# A four-stranded minibinder on the helices of lumazine synthase

The target is 6,7-dimethyl-8-ribityllumazine synthase from Pseudomonas, an enzyme of riboflavin biosynthesis. The sequence used here may be only one domain of it.

Target sequence: MGAGLVRNRGYAFLRAGANKELTQESYEGFCEMIPRDHVDSFVISDVFTIPHVAMMLAKTGSYEAIVTCALVDEQVAWHQEHLVKNIFEGLTRVSIDTEVLMIPLIFESTNRSGSNHRPLDAEAFFLRGLEAASTALEISKLKSSVFALKDVLARLWPI

The binder is a 63-residue minibinder.

Starting design: EEYLKGYRLVKTIERKNKYGNLVIFYIYYSDDDDPRFPIYYEEYDPDGKLVYEEDVRKYFEEQ

Modelled complex:
Amino acid sequence: MGAGLVRNRGYAFLRAGANKELTQESYEGFCEMIPRDHVDSFVISDVFTIPHVAMMLAKTGSYEAIVTCALVDEQVAWHQEHLVKNIFEGLTRVSIDTEVLMIPLIFESTNRSGSNHRPLDAEAFFLRGLEAASTALEISKLKSSVFALKDVLARLWPI
Amino acid sequence: EEYLKGYRLVKTIERKNKYGNLVIFYIYYSDDDDPRFPIYYEEYDPDGKLVYEEDVRKYFEEQ
Repeated sequence: MGAGLVRNRGYAFLRAGANKELTQESYEGFCEMIPRDHVDSFVISDVFTIPHVAMMLAKTGSYEAIVTCALVDEQVAWHQEHLVKNIFEGLTRVSIDTEVLMIPLIFESTNRSGSNHRPLDAEAFFLRGLEAASTALEISKLKSSVFALKDVLARLWPI
Repeated sequence: EEYLKGYRLVKTIERKNKYGNLVIFYIYYSDDDDPRFPIYYEEYDPDGKLVYEEDVRKYFEEQ
């Protein structure tokens, strides 16, 4: 495959427009450690469509990983049972089908507001964005190591 | 002490939150092949008293 080694593929940061100030903070945290020039930002209004849009982005072949960020509260998840579970299952499907890593930052306001009473405020979202950048760099290094191993095995035999 | 081995401080980010509190993120980086960067978080009220802190590495290392 002539394009098997793709360098400097960027990242997509897909976030919900609901709670936009908070999801923006995660984008800002992510960009503290990942150059903004390497990140395409997308905002969508409907959290339910995140897996579909992630699939569309993954199929472009442009992204090494896709960060998906949302805060699911009662106003966002009105009468949509299992919305968060379905989002995670959909993102897992996208990841497996496309081999593009999904880094989910999907939070619920009602029962998982951080460990130990940490409020879901701007600083919490910023922190999680920083952590997502750490994850992205970790996976990028892993992919590079896997590609290097395949190249070595293809060229070298035990002597 | 293991969670600090091989890491050095590389970035500090200061912000004011909506309550007027000073928030500081300390970002560390490994000197070796570990691509992760641990984060330490502090929050101070306007009088300079520490009101919250979080060490993500410390939390994970207690398992």

None of what follows has been tested at the bench: structures and outcomes alike are computed predictions.

The starting design laid its strands against two stretches of target helix, one containing E25, E32 and M33, the other running from A122 to K141. Its centre was greasy. Binder F25, I27, F37 and I39 covered target M33, F126, L127, L130 and L137, and the backbone of F37 hydrogen-bonded to target S134. Charges framed this patch: binder K11 paired with target E32, R15 with target E25 and E123, and E54 with target R128. Binder Y41 hydrogen-bonded to target R118, while P35 and R36 lay near target L137, E138 and K141.

## Strand 3 along the long helix

The variant D33N/P35M/Y41W/V56I was predicted to bind more weakly than the starting design, which remained the working design. In that design P35 packed against target L137 and K141, Y41 held R118, V56 covered E131, and D33 only grazed K141. The model did not settle on a placement for the variant, so the replacement contacts cannot be read, and nothing shows which edit did the harm.

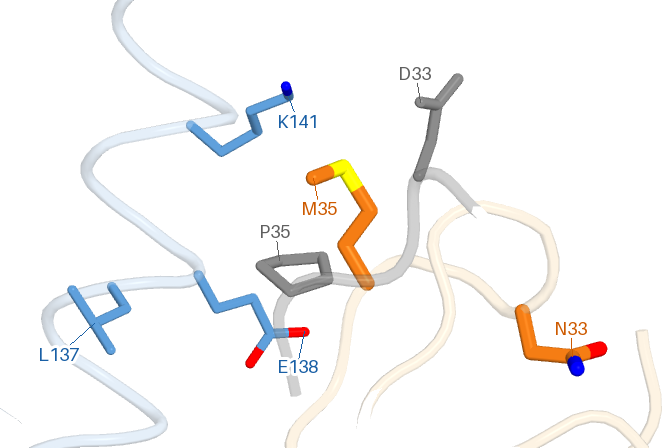
Close-up of P35M and D33N near target L137, E138 and K141, with the old side chains gray, the new ones orange and the target's residues blue. Dashes in these pictures mark polar contacts in a single prediction; the text follows the consensus of the predictions, so the two can differ.

F37Y/I39L/Y59R was tried on the same starting design, and predicted affinity fell. Y37 kept its backbone hydrogen bond to target S134 but lost contact with L130 and A133; L39 no longer reached L127. R59 came near target R128, a like charge, and binder R15 lost its salt bridge with target E123. That lost charge pair may have contributed, though the three edits cannot be separated. The starting design stayed in place.

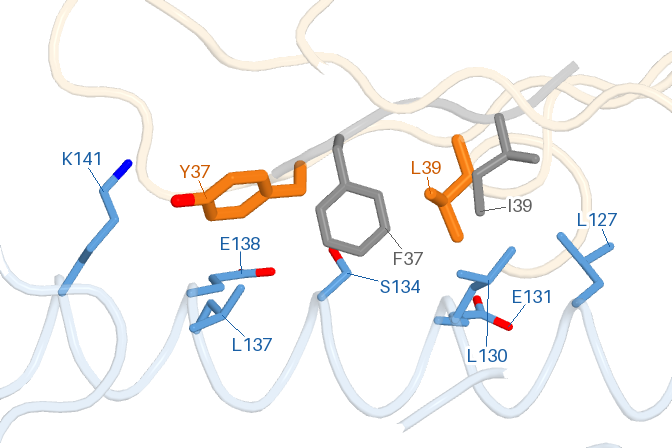
Close-up of F37Y and I39L beside target L127, L130, E131, S134, L137, E138 and K141.

With N17V/I39P/V56P, the variant was again predicted to bind more weakly, and none of its edits was kept. P39 covered the same target residues as I39 had, L127, L130 and E131, and V17 gained contact with E123. P56, however, lost the contact V56 had made with E131, and binder F37 came away from target M33. The thinner cover at these two places is a plausible reason for the drop.

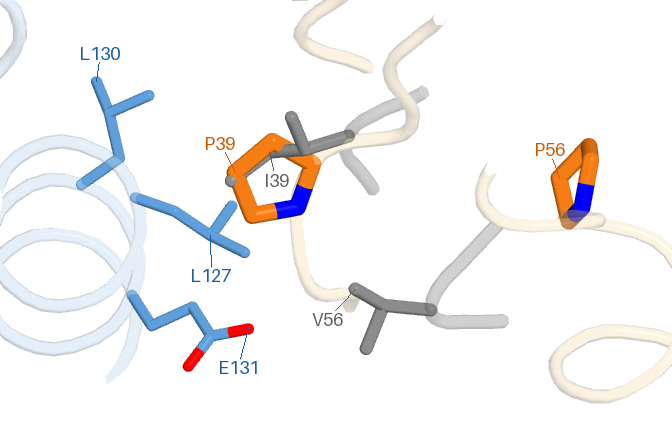
Close-up of I39P and V56P beside target L127, L130 and E131.

N17T/R36K/F37Y/F60W was predicted to bind more tightly than the starting design, and all four edits were carried forward. T17 now packed on target E123, and the backbone of Y37 hydrogen-bonded to E138 as well as S134. There were costs: K36 made less contact with E138 than R36 had, and binder I27 and I39 each lost a leucine contact. W60, like F60, had no steady contact. The contacts point both ways and do not single out a cause; F37Y had also appeared in a weaker variant.

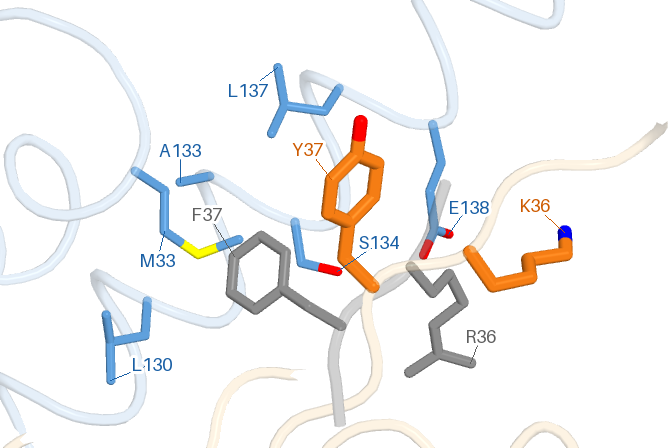
Close-up of F37Y and R36K near target M33, L130, A133, S134, L137 and E138.

## The loop at 56 and the middle of strand 3

K11R/D33N/V56F, built on the new working design, was predicted to bind more weakly and was set aside. R11 preserved both the salt bridge with target E32 and the side chain's hydrogen bond to that residue's backbone. Position 33 touched nothing steadily before or after. F56 stayed on target L127 but left E131, while binder E54 lost its salt bridge with target R128 and Y41 lost E123 and L127. Those losses around the edge may explain the result better than the preserved contact at 11.

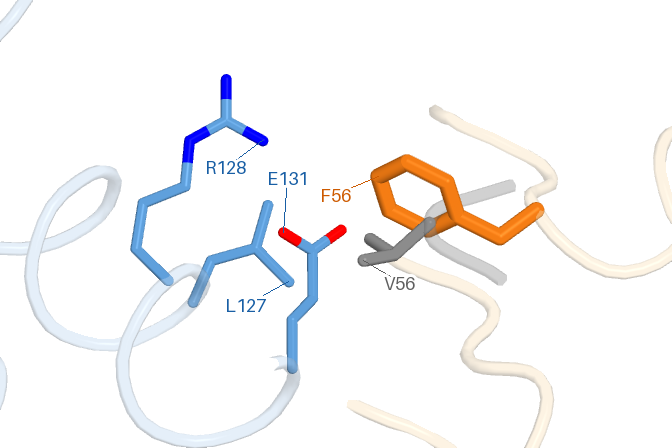
Close-up of V56F near target L127, R128 and E131.

The variant Y37L/I39Y/V56E was predicted to bind far more weakly, so the working design did not change. Its pose shifted. L37 gave up the backbone hydrogen bonds to target S134 and E138, Y39 exchanged L130 for L127, and E56 lost the contacts V56 had made with L127 and E131. A negative charge probably suits that last spot poorly, since it lies between a greasy leucine and another acid. The shift in pose prevents blaming E56 alone.

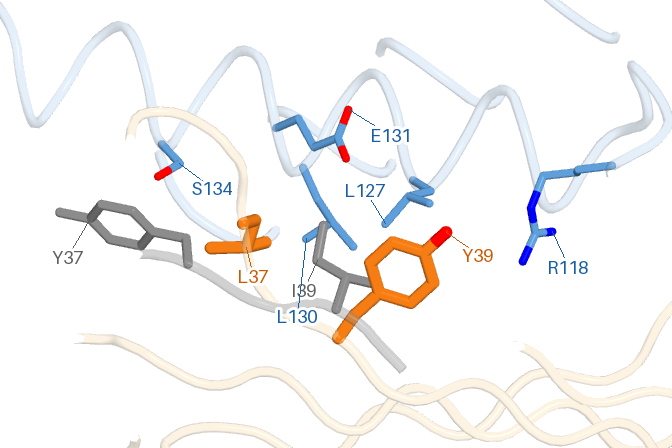
Close-up of Y37L and I39Y near target R118, L127, L130, E131 and S134, with the old binder laid onto the new pose.

K11Y/K36M/Y37D/Y41R brought a large fall in predicted affinity, and the working design stood. Before the edits, K11 paired with target E32, Y37 packed on M33, S134 and L137, and Y41 rested on E123 and L127; K36 was only at the margin of E138. No placement of the variant was convincing. Tyrosine at 11 cannot replace lysine's positive charge opposite E32, which may be part of the problem, but three other edits came with it.

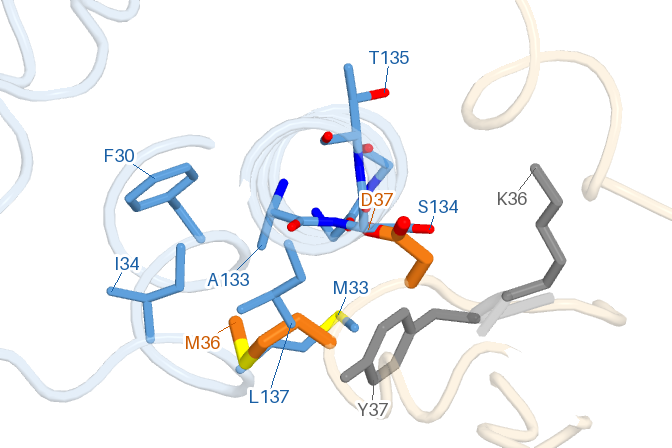
Close-up of Y37D and K36M near target M33, L130, S134 and L137, with the variant laid onto the earlier design's pose.

In D34G/P35I/Y40L, predicted affinity rose, and these edits joined the working design. Positions 34 and 40 had no steady target contact before or after. I35, by contrast, packed on target S134, L137 and E138, where P35 had reached only K141. The pose shifted, costing Y37 its contacts with M33 and L137 and its backbone bond to S134, while the backbone of D33 gained a hydrogen bond to K141. The broader greasy contact from I35 is a reasonable explanation, though not an isolated one.

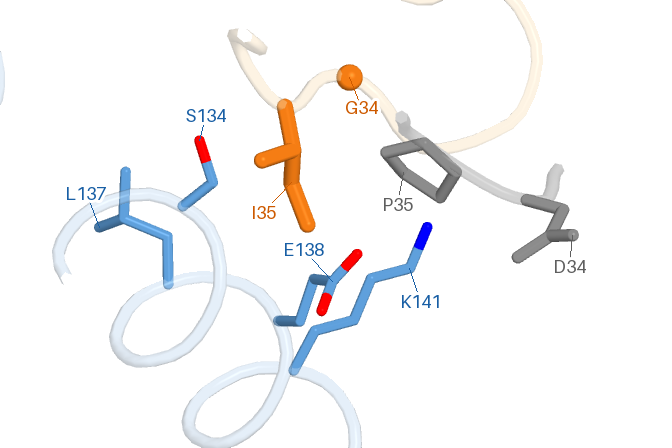
Close-up of P35I and D34G near target S134, L137, E138 and K141, with the old binder laid onto the new pose.

## The charged flank and the far end of the helix

K11T/R15W/I35A was predicted to bind far more weakly, and the working design was retained. The edits touched three established contacts: K11 with target E32, R15 with E25, E123 and F126, and I35 with S134, L137 and E138. The model found no dependable placement for the variant. Neither threonine nor tryptophan carries the positive charge that had faced the target's acids, a likely weakness, while alanine also offers less surface than isoleucine.

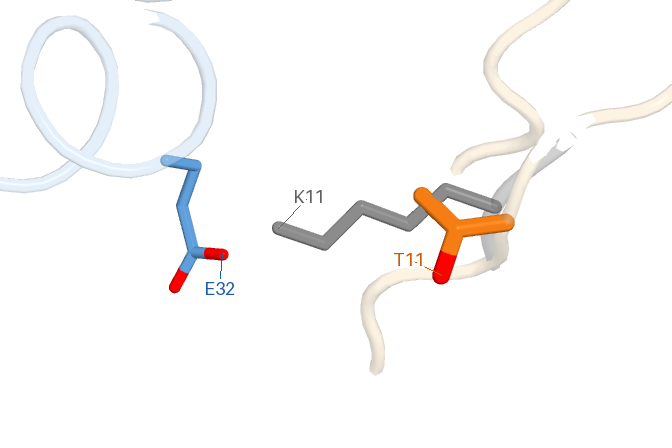
Close-up of K11T beside target E32, with the variant laid onto the earlier design's pose.

Y29I/D33N/V56F was predicted to bind more tightly, and it became the working design. D33 had sat close to target E138, a like charge; N33 removed that charge and packed on K141, although the backbone hydrogen bond to K141 was lost. F56 stayed on L127, as V56 had, and residue 29 remained out of contact. Elsewhere, the side chain of K36 hydrogen-bonded to the backbone of target M33, and W60 now packed on E131. Relief of the charge clash may have helped. D33N and V56F had both appeared in a weaker variant on an earlier background, so their value seems to depend on context.

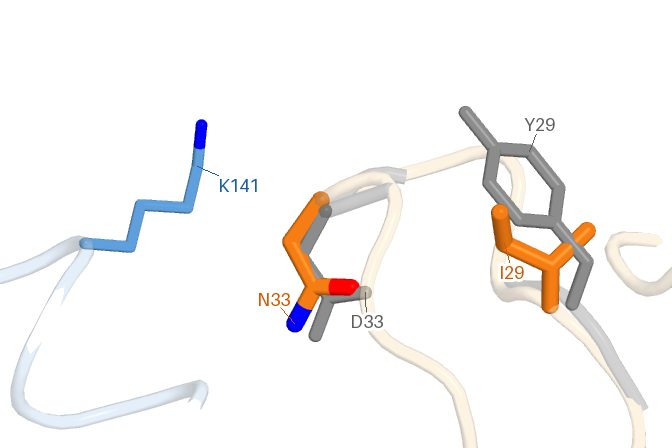
Close-up of D33N and Y29I, with target K141 drawn.

For K11R/Y19K/Y59R, predicted affinity was essentially unchanged, and the working design was kept. R11 reproduced K11's contacts with target E32. R59 formed a salt bridge with E131, where Y59 had made only marginal contact, but K36 lost its hydrogen bond to M33's backbone. K19 touched nothing steadily. One gain against one loss would fit the level result.

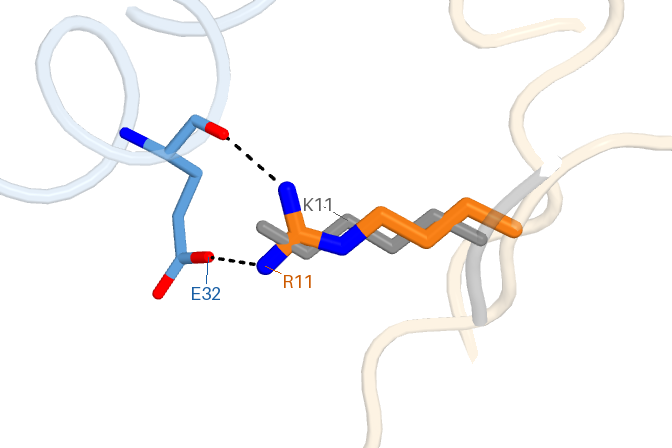
Close-up of K11R beside target E32.

## The greasy centre and its charged border

F25V/I27M/N33W/P38V was predicted to bind far more weakly, leaving the working design as it was. M27 held on to target M33 and L130, but V25 kept only a trace of the contact F25 had made with F126, L127 and L130. V38 lost L127, L130 and E131, and W33 lost K141. The pose shifted, and K36 lost its bonds to M33 and S134. Valine's smaller side chain at 25 probably left the greasy patch less well covered.

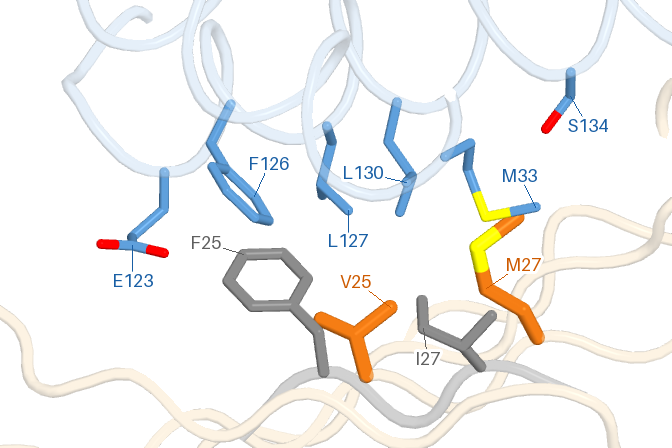
Close-up of I27M and F25V near target M33, F126, L127 and L130.

When K11R/R57L/Y59R was tried, predicted affinity barely moved, and no edit was adopted. R11 again matched lysine opposite target E32, and position 57 had no steady contact in either form. R59 gained a salt bridge with E131 but also sat near R128, and K36 again lost its hydrogen bond to M33's backbone. The attraction at E131 may have been offset by these costs.

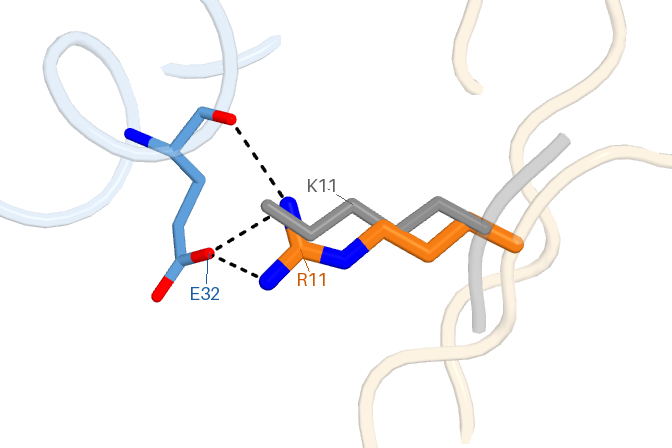
Close-up of K11R beside target E32.

R15M/Y59K/W60Y was predicted to bind far more weakly, and the working design held. R15 had bridged target E25 and E123 while packing on F126; W60 had packed on E131 and S134. No trustworthy placement emerged for the variant. Methionine can cover a greasy surface but cannot form the salt bridges, which likely hurt, although the edits at 59 and 60 may have added to the loss.

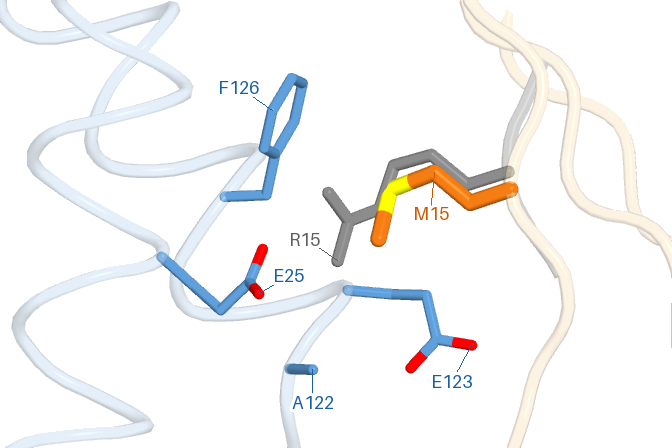
Close-up of R15M near target E25, A122, E123 and F126.

R15I/F25M/Y41F/Y59A also produced a large drop in predicted affinity, with nothing carried forward. It altered R15's charge pairs, F25's packing on target F126, L127 and L130, and Y41's hydrogen bond to R118. The binder could not be placed with confidence. Isoleucine, like methionine, has no charge to offer E25 and E123, a probable contributor among several.

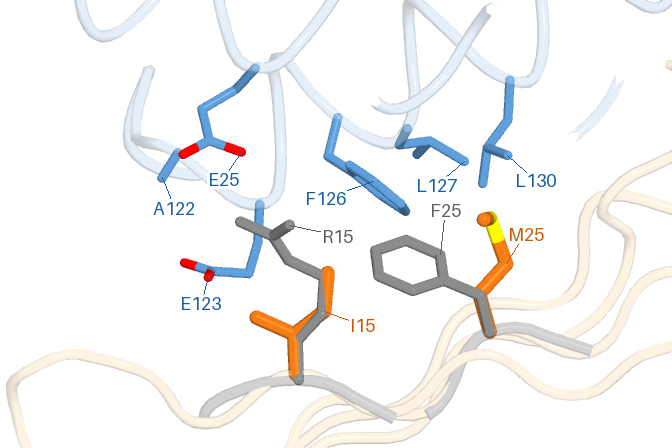
Close-up of R15I and F25M near target E25, E123, F126, L127 and L130, with the variant laid onto the earlier design's pose.

R15E/F25Y/E43A was predicted to bind far more weakly than the working design, which remained unchanged. E15 would place a negative charge where R15 had met target E25 and E123, so repulsion is a likely factor. Y25 replaced a phenylalanine on the greasy patch, and A43 replaced a glutamate that only skirted R118. With no reliable pose, their shares are unknown.

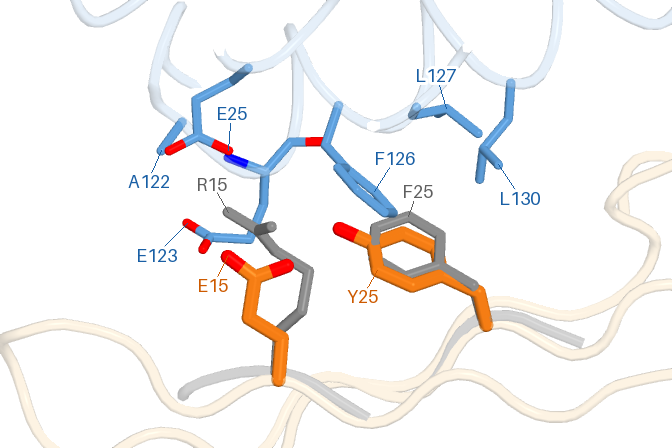
Close-up of F25Y and R15E near target E25, E123, F126, L127 and L130, with the variant laid onto the earlier design's pose.

T12A/K49N/Y59R left predicted affinity about level, and the working design was not replaced. Positions 12 and 49 lacked steady target contact throughout. R59 formed its salt bridge with target E131, and F25 gained contact with E123. The contacts alone would suggest a gain, so they do not explain why none was predicted.

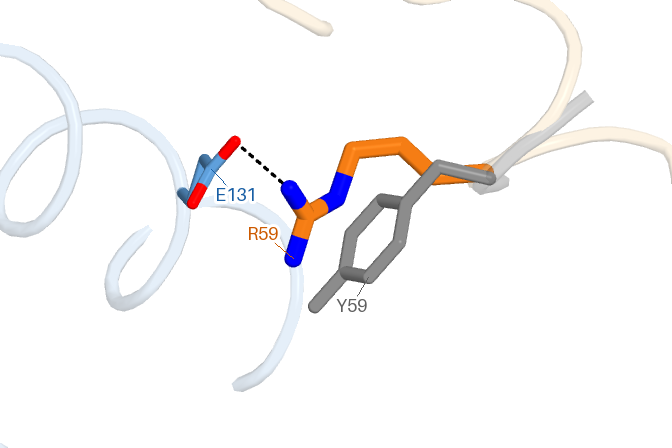
Close-up of Y59R beside target E131.

F25G/P38A/F56V was predicted to bind far more weakly, and its edits were dropped. F25 had covered target F126, L127 and L130; P38 had packed on L127, L130 and E131; F56 had rested on L127. The variant had no settled pose. Glycine has no side chain with which to cover the patch, which probably mattered, but the smaller residues at 38 and 56 changed with it.

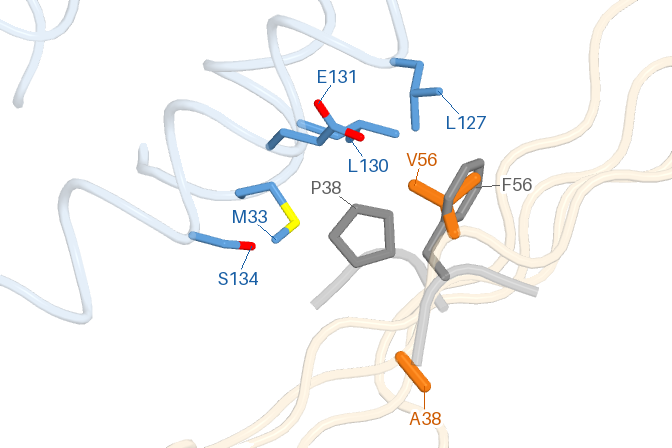
Close-up of P38A and F56V near target M33, L127, L130, E131 and S134, with the variant laid onto the earlier design's pose.

## The resulting interface and what it favors

The best design overall was the one established by Y29I/D33N/V56F, which also carried N17T/R36K/F37Y/F60W and D34G/P35I/Y40L. It was predicted to bind far more tightly than the starting design, with a confidently modelled interface.

Final design: EEYLKGYRLVKTIERKTKYGNLVIFYIYISDDNGIKYPILYEEYDPDGKLVYEEDFRKYWEEQ

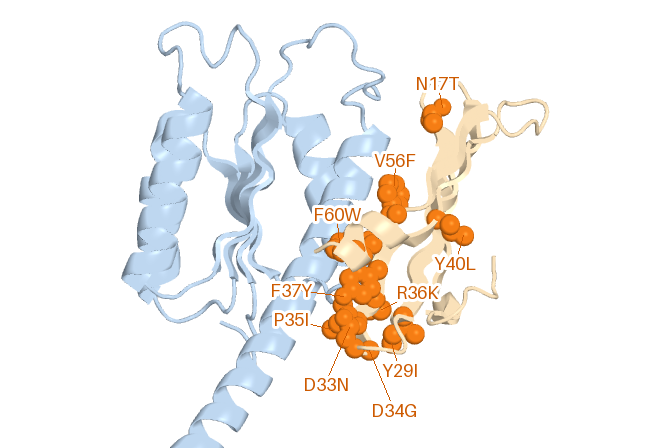
The whole final complex, with the target pale blue, the binder pale orange and the side chains that differ from the start shown as orange spheres.

The predictions favor a greasy centre with a charged border. On the binder, F25 covers target F126, L127 and L130, and every variant that replaced it, whether with V, M, Y or G, fell far behind, always alongside other edits. I27 and P38 complete this cover. At 35, isoleucine came with a gain and alanine with a large loss, which favors a branched greasy side chain there, though neither was tested alone.

Position 15 should stay positive to meet target E25 and E123: W, M, I and E all appeared in far weaker variants. Position 11 also favors a positive charge opposite target E32. Arginine matched lysine's contacts, and two of its three variants were level, whereas Y and T came with large losses.

Near target E138 and K141, asparagine at 33 looks better than aspartate in the final setting, but not in every background. At 56, phenylalanine on target L127 is similarly context-dependent; glutamate and proline lost contact there. An added salt bridge from R59 to target E131 brought no predicted gain on the final design.

The edits to avoid, then, are those that shrink the greasy centre, remove the positive charges at 11 and 15, or put acids beside the target's own. Because the edits arrived in groups, these are preferences to test one at a time.